Side-chain replacements in a nanobody designed against a DUF5069 protein

A glutamate near the end of the target's last helix lay at the heart of the site, flanked by loops rich in proline and glycine. The target was a DUF5069 domain-containing protein from Verrucomicrobiota, possibly only one domain of it, and the binder was a nanobody. All structures and binding effects described here were inferred by computation, and none was measured.

Target sequence: MSFPIRSPRDTVGGIMVFGRILDKIRLNASEGLPPGYHLGIIAGKRTFDDRVCTLLGVTFEALSARVLDGGTDEELLEWCFQNGRKPDPEHIELFNGFMMKRGWRDVATSGLIQQRAEAGLGHREDLVTFFDLMDTEEGRAA

Starting nanobody: QVQLVESGGGLVQPGRSLRLSCAASGYPVSLAVNAWYRQAPGKQRELVASIEPGGDTYYADSVKGRFTISRDNGKNTVYLQMNSLKPEDTAVYYCNVNRKGYWGQGTQVTVSS

In silico complex, binder last:
């Protein structure tokens, strides 16, 4: 059985992380999230879910409600464009670049190192971003 | 919700073997990094072995070649086969079966003549 949530690297409409959020919302409403997984907004923190919602100009609560009404990934992204905003291609490129490198030589590096160690992967110094860590601990990395 | 029960520890003579088991419930062991840690009196807990969902394994230098981590997905159980045990392997052994570091109560391994 494969991990039930897609890689944060996978795109919908060229936007990383969005499809992963859809998977988490759907999974939470059915079987529940894997232990220790987070959905949505954490007070005082800029979660990846929060950053995607900020990019698209929608609240996490509104997106979550819309996802539970059904539809394809592409229909849900279009809903975000109509109820929030459609980022231009430059903004998408900058967003994806930031997200895929999060944890590498930035303010989140110490948090990455701590989470990597807590995952039993402290020896894996090649995992230098949160995306690297997620793919490895979820069984997708080669 | 995740519950881990370690077993298989005991008092053994140097050179003997033990097999530790970690029975997990509440989450499939196949979908997480599984790890064994140990803590000797007065020392910090240290990683002994881990196995990734993809099957790749890691061993601390002090146990490499003597210890083997494995899992049985059908029984939702993680194992640590410990061969050629030495007095310095004496510790409480803990299993960990998800990214958040859920821990069992531990099982004592004592290697003494």
């Amino acid at each position: 059985m494969s991990f039930p949530i897609r890689s944060p690297r996978d795109t919908v409409g060229g936007i990383m992380v969005f499809g992963r959020i859809l998977d988490k919302i759907r999974l939470n409403a059915s079987e529940g999230l894997p232990p220790g997984y987070h959905l949505g907004i954490i007070a005082g923190k800029r979660t990846f879910d929060d950053r995607v919602c900020t990019l698209l100009g929608v609240t996490f609560e509104a997106l979550s409600a819309r996802v539970l009404d059904g539809g394809t990934d592409e229909e849900l992204l279009e809903w975000c464009f109509q109820n929030g905003r459609k980022p231009d291609p430059e903004h998408i490129e900058l967003f994806n670049g930031f997200m895929m490198k999060r944890g590498w030589r930035d303010v989140a590096t110490s948090g990455l190192i701590q989470q990597r160690a807590e995952a039993g992967l402290g020896h894996r110094e090649d995992l230098v971003t949160f995306f690297d860590l997620m793919d490895t601990e979820e069984g997708r990395a080669a | 919700q995740v519950q881990l029960v370690e077993s298989g520890g005991g008092l053994v003579q140097p050179g003997r073997s033990l097999r530790l088991s970690c029975a997990a419930s509440g989450y499939p062991v196949s979908l997480a990094v599984n790890a064994w840690y140990r803590q000797a009196p007065g020392k910090q807990r240290e990683l002994v072995a881990s196995i990734e969902p993809g099957g790749d394994t890691y061993y601390a230098d002090s146990v490499k070649g003597r210890f083997t981590i494995s899992r049985d997905n059908g029984k939702n159980t993680v194992y640590l086969q410990m061969n050629s045990l030495k007095p310095e392997d004496t510790a409480v052994y803990y299993c960990n079966v998800n990214r958040k570091g859920y821990w069992g109560q531990g099982t004592q391994v004592t290697v003494s003549s």

Residues were numbered sequentially along each chain, without an antibody scheme. At the start, that glutamate, Glu137, formed a salt bridge with binder Arg99 in CDR3, and target Arg124 paired with binder Glu52 in CDR2. CDR1 lay against the target's N-terminus and the loop around its Pro35. Each round modified the best design so far and was compared with it.

In round 1, Gly26Asp in CDR1 was predicted to be harmless, with no clear gain. Neither residue made a lasting contact with the target, so the added carboxylate apparently had nothing to act on. Glycine was kept.

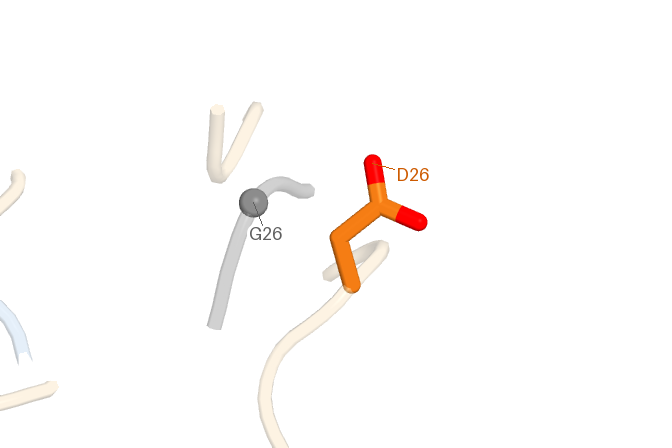
Gly26Asp, with no target residue near enough to draw; close-ups show old side chains in gray, new ones in orange and target residues in blue. In every panel, a dashed line is a polar contact in that particular model; some don't hold up in repeat predictions, and the text doesn't count them.

Round 2 introduced Glu52Gly in CDR2, and the modelled interaction became much weaker. The glutamate had rested on target Leu121 while pairing with target Arg124, and glycine could do neither. The variant could not be placed reliably on the target, suggesting that this side chain anchored the complex. It was discarded.

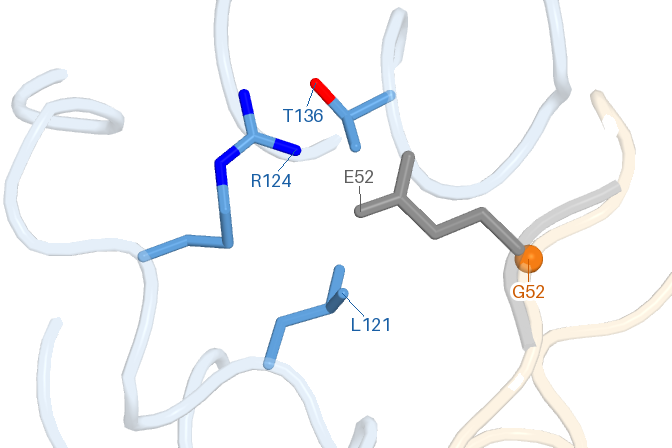
Glu52Gly overlaid on the earlier pose, with target Leu121, Arg124 and Thr136.

With Asn98Arg in CDR3, round 3, the modelled interaction grew stronger. Asparagine had only grazed target Pro35. Arginine hydrogen-bonded to that residue's backbone, lay against target Tyr37 and formed a salt bridge with Glu137, its length and charge probably letting it link the loop to the helix. Binder Arg99 gained contact with target Glu118, although Val33 and Arg99 lost packing on Glu137, and Lys100 left target Gly36. This became the best design so far.

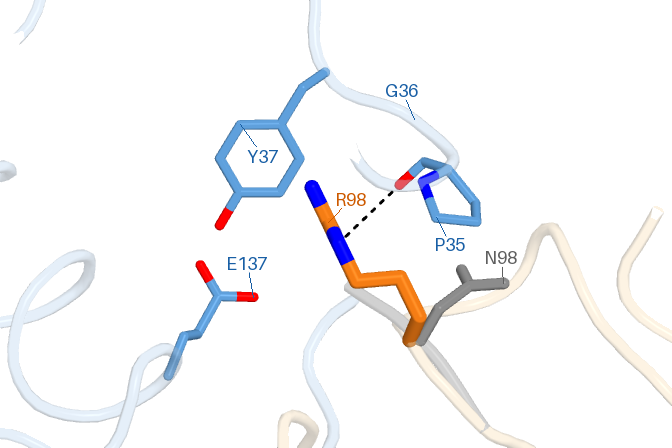
Asn98Arg with target Pro35, Gly36, Tyr37 and Glu137.

Ser30Trp, the CDR1 replacement of round 4, was predicted to be very harmful. Serine had no persistent contact, the indole merely brushed target Met1, and binder Leu31 lost its packing on target Ser2. The bulky ring may have disturbed its neighbour without finding a surface of its own. Serine stayed.

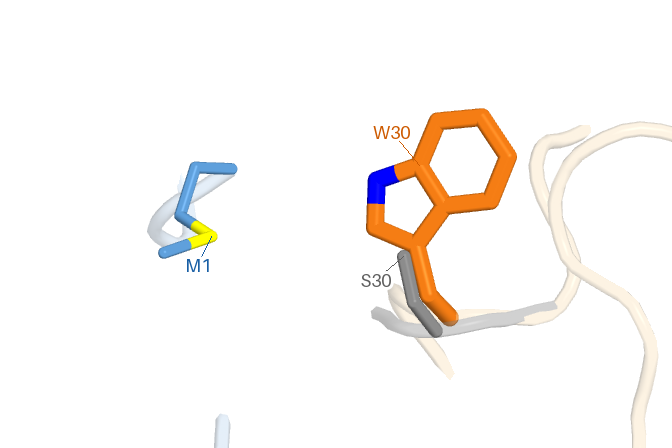
Ser30Trp with target Met1.

Round 5 tested Gly54Leu in CDR2, which strengthened the modelled interaction. Where glycine had made no stable contact, leucine reached Gly139 and Ala141 in the target's C-terminal tail, and binder Arg98 also settled against target Pro35. The tail's small residues plausibly left room for a nonpolar side chain to lie close. Leu54 was carried forward.

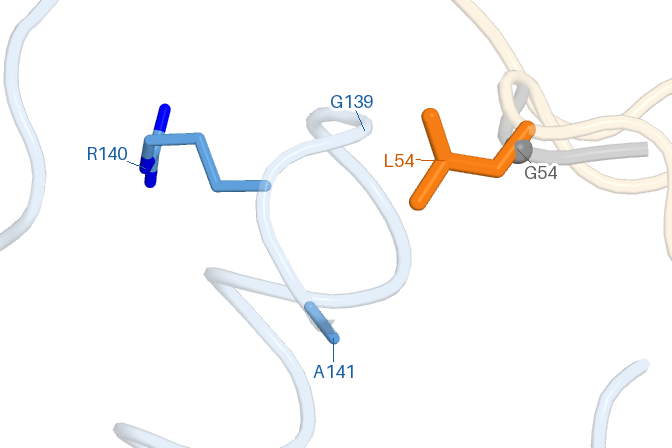
Gly54Leu with target Gly139, Arg140 and Ala141.

In round 6, Pro53Lys in CDR2 made the modelled interaction far weaker. Proline had sat against target Glu137 and Gly139, whereas the lysine variant had no dependable pose. Although acidic residues lay nearby, the compact ring and its restraint on the backbone may have mattered more than an opposite charge. Proline was retained.

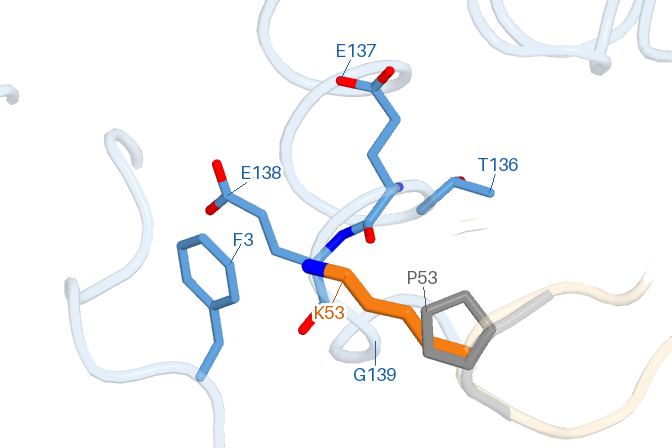
Pro53Lys overlaid on the earlier pose, with target Phe3, Thr136, Glu137, Glu138 and Gly139.

Round 7 combined Glu52Lys/Tyr102Phe, a pair predicted to be very harmful and not kept. Binder Glu52 had engaged target Leu121 and Arg124, and Tyr102 in CDR3 had rested on target Pro35; afterwards the binding geometry was uncertain. A lysine facing Arg124 would be repelled, consistent with round 2, but the two replacements' effects could not be separated.

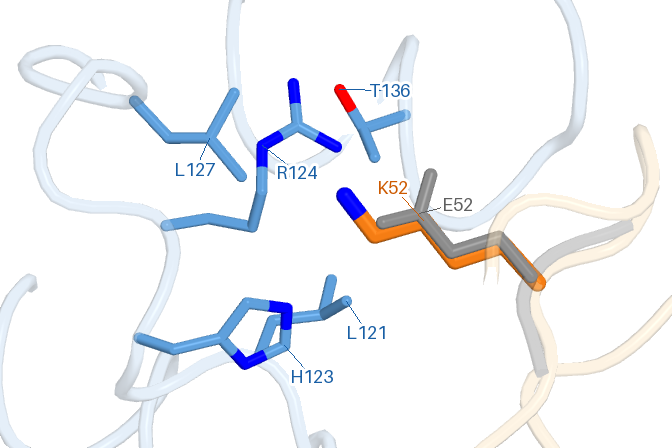
Glu52Lys overlaid on the earlier pose, with target Leu121, His123, Arg124, Leu127 and Thr136.

Val33Ile/Lys100His followed in round 8, and the modelled interaction weakened sharply. In CDR1, isoleucine kept valine's contact with target Leu121 and added Ala119 and Glu137. In CDR3, histidine still lay against target Glu118 but exchanged lysine's salt bridge for a hydrogen bond. Lost charge pairing or crowding could have been responsible, and neither replacement was adopted.

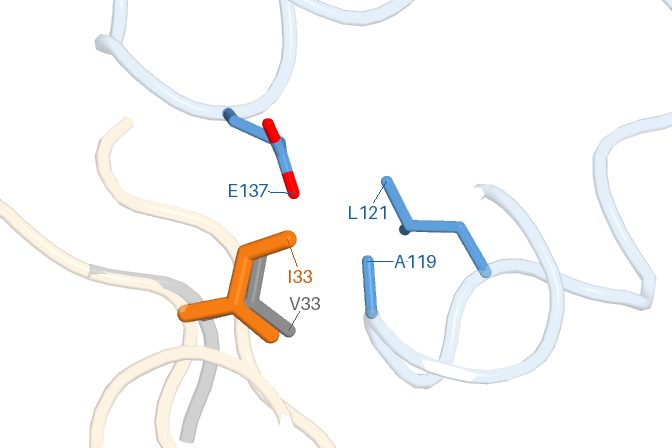
Val33Ile with target Ala119, Leu121 and Glu137.

For round 9, Leu54Ala/Arg99Lys was predicted to be strongly harmful. Alanine scarcely reached target Gly139 and Ala141, which leucine had covered. Lysine preserved the salt bridge to Glu137 but lost arginine's hydrogen bond to target Gln115 and its packing on Gln115, Glu118 and Ala119. Binder Pro53 gained target Glu138, while Leu31 and Arg98 lost packing on target Ser2 and Pro35, respectively. Both smaller side chains gave up contacts, so either could have contributed. The pair was dropped.

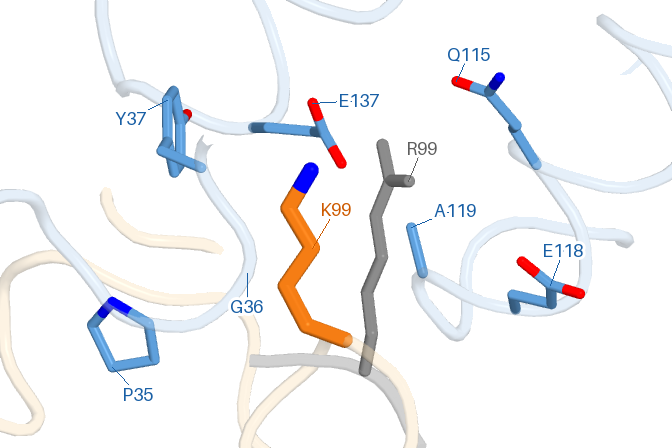
Arg99Lys with target Pro35, Gly36, Tyr37, Gln115, Glu118, Ala119 and Glu137.

The modelled interaction after Pro28Gly, in round 10, was weaker. This CDR1 proline had only skimmed target Met1, and glycine made no lasting contact. So small a loss hardly explained the result; a more flexible loop was a possible cause. Proline remained.

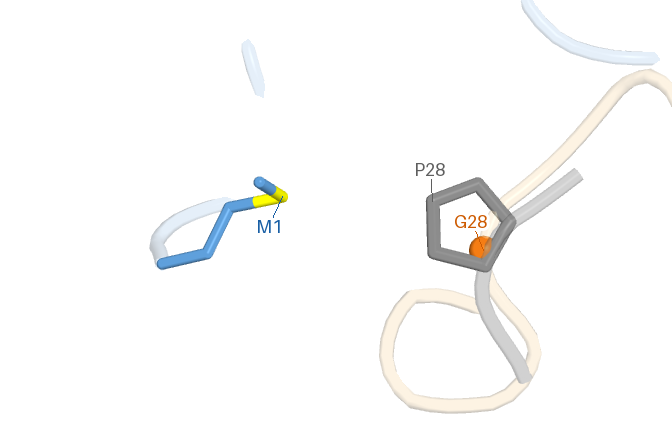
Pro28Gly with target Met1.

Round 11 applied the reversion Arg98Asn, which was predicted to be harmful. Asparagine hydrogen-bonded to the backbone of target Pro35, but arginine's packing on Pro35 and Tyr37 and its salt bridge to Glu137 were gone. As in round 3, the long cationic side chain appeared better suited, and it was kept.

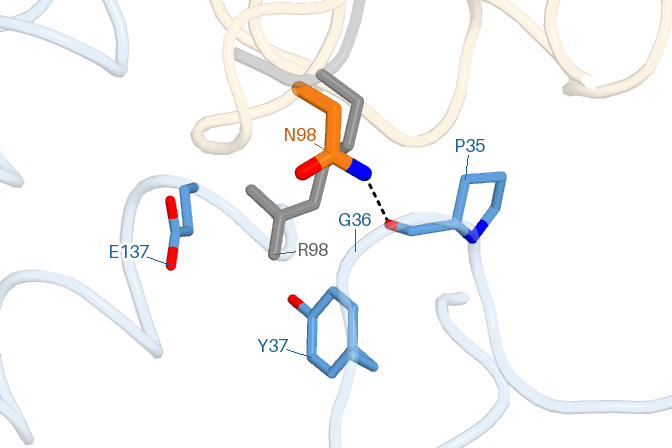
Arg98Asn with target Pro35, Gly36, Tyr37 and Glu137.

In round 12, Leu31Trp in CDR1 was predicted to be helpful. Leucine had lain along target Met1, Ser2 and Phe3. Tryptophan hydrogen-bonded to the Met1 backbone and spread over target Phe3, Pro4 and Pro34, although binder Arg98 lost its packing on target Pro35. Aromatic and proline rings offer good surfaces for an indole, which probably explained why tryptophan fared differently here than at position 30. The variant became the best design so far.

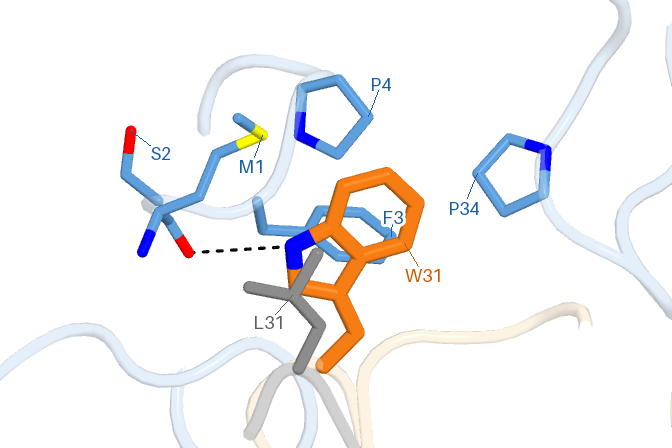
Leu31Trp with target Met1, Ser2, Phe3, Pro4 and Pro34.

Ala32Phe, next door in round 13, made the modelled interaction stronger. Alanine had been in marginal contact with target Glu137, whereas phenylalanine nestled against target Phe3, Pro35 and Tyr37, apparently filling unused space among their rings. Binder Ser50 and Arg98 also gained packing on target Gly120 and Gly36, respectively. Phe32 was carried forward.

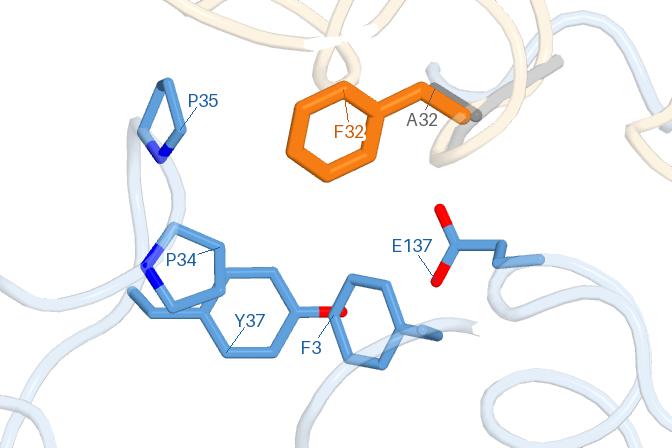
Ala32Phe with target Phe3, Pro34, Pro35, Tyr37 and Glu137.

Round 14 brought Asn96Asp in CDR3 and a much weaker modelled interaction. Asparagine had lightly touched target Glu118, and aspartate made no stable contact, perhaps because the carboxylates repelled each other. Binder Lys100 shifted from Glu118 to target Pro35 and Gly36, and Phe32 reached target Pro34, while Ser50 and Arg98 lost their newly gained packing. The replacement was rejected.

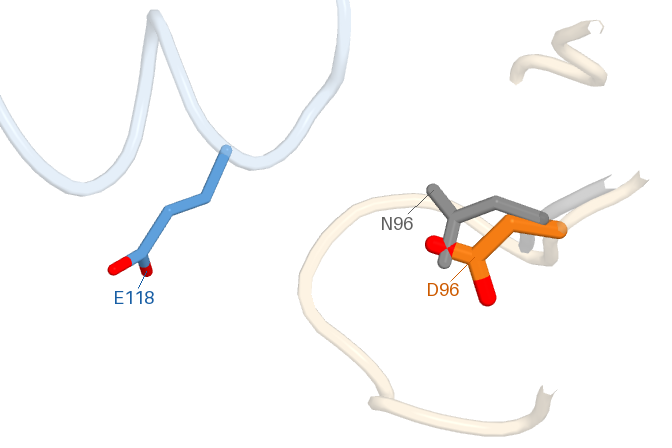
Asn96Asp with target Glu118.

In round 15, Ser50Thr in CDR2 left the modelled interaction essentially unchanged. Threonine lay against target Gly120 as serine had, but lacked the hydrogen bond to its backbone, so that bond seemed dispensable. Serine was retained.

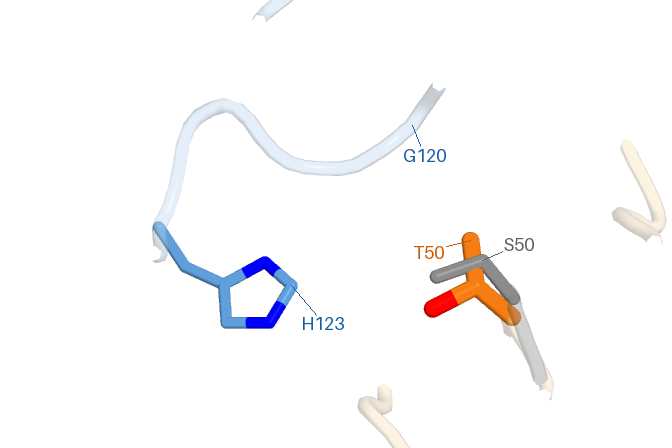
Ser50Thr with target Gly120 and His123.

Round 16 paired Asp56Ser/Tyr58Phe in CDR2, which was predicted to be helpful. Position 56 had no lasting target contact before or after, and phenylalanine rested on target His123 just as tyrosine had. Farther away, binder Ser30 and Trp31 gained hydrogen bonds to the backbones of target Met1 and Ser2, respectively. The local contacts did not explain the gain, and neither replacement could be credited alone. Both entered the best design so far.

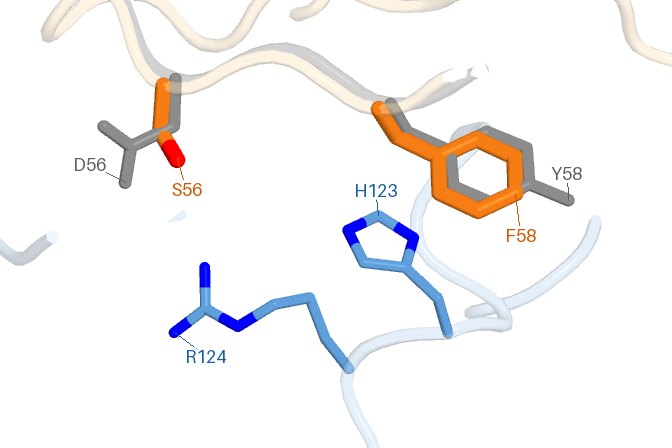
Asp56Ser/Tyr58Phe with target His123 and Arg124.

With Phe32Tyr in round 17, the modelled interaction was far weaker. Tyrosine kept phenylalanine's packing on target Pro35 and Tyr37 and even added a hydrogen bond to the Pro35 backbone. The contacts thus offered no explanation, though fitting a hydroxyl into a snug, largely nonpolar space may have been costly. Phenylalanine stayed.

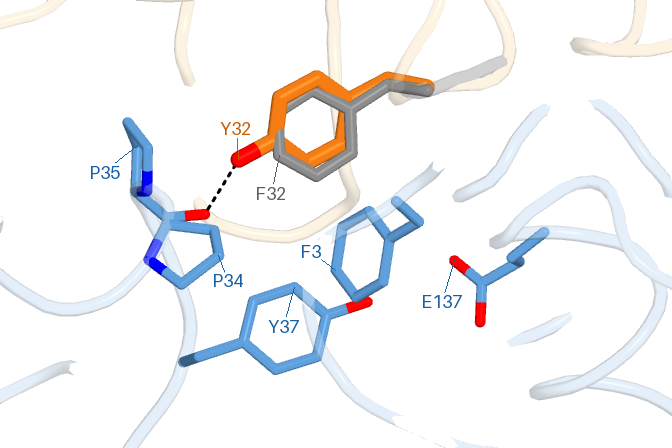
Phe32Tyr with target Phe3, Pro34, Pro35, Tyr37 and Glu137.

In round 18, Asn96Arg was predicted to be harmful. Arginine turned asparagine's faint contact with target Glu118 into a hydrogen bond to its backbone, without forming a salt bridge. Binder Arg98 exchanged its hold on target Gly36 for a backbone hydrogen bond to Pro35, and Ser50 lost packing on target Gly120. Since aspartate had disrupted the same packing, position 96 seemed to prefer a small neutral residue to either charge. Asparagine was kept.

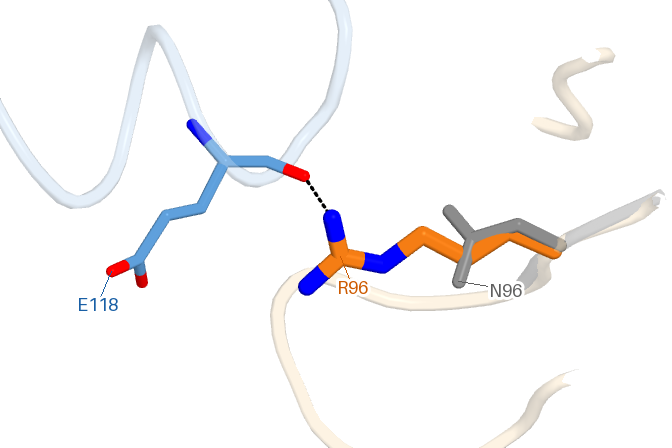
Asn96Arg with target Glu118.

The best design overall came from round 16 and carried Leu31Trp/Ala32Phe/Gly54Leu/Asp56Ser/Tyr58Phe/Asn98Arg. Its interface was modelled with confidence, and its predicted interaction was much stronger than that of the starting nanobody.

Final nanobody: QVQLVESGGGLVQPGRSLRLSCAASGYPVSWFVNAWYRQAPGKQRELVASIEPLGSTFYADSVKGRFTISRDNGKNTVYLQMNSLKPEDTAVYYCNVRRKGYWGQGTQVTVSS

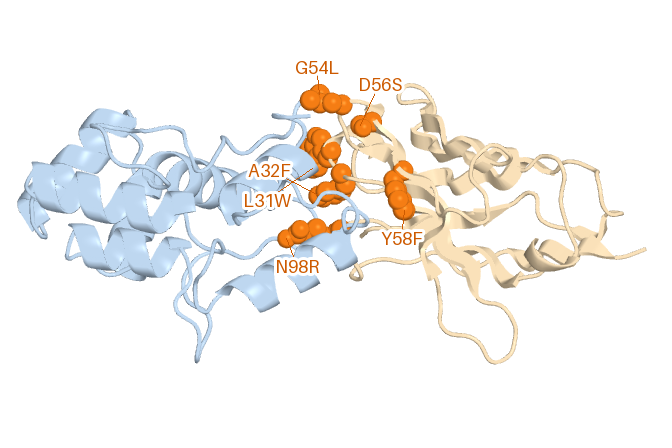
The final complex, with the target in pale blue, the binder in pale orange and side chains that differ from the start as orange spheres.

For this target, the predictions favored complementary charges: binder Arg98 and Arg99 converging on target Glu137, Glu52 facing target Arg124 and, less certainly, Lys100 beside target Glu118. They also favored well-placed nonpolar bulk, with Trp31 over target Phe3, Pro4 and Pro34, Phe32 against target Pro35 and Tyr37, and Leu54 on the target's C-terminal tail. Binder position 58 held an aromatic ring against target His123 throughout, while position 50 accepted serine or threonine.

The predictions argued against removing the acid at binder position 52, replacing Pro28 or Pro53, and introducing bulk at 30, a ring hydroxyl at 32 or a charge at 96. An added hydrogen bond did not by itself signal stronger predicted binding; the clearest gains came from side chains that reached new target surface with matching shape or charge.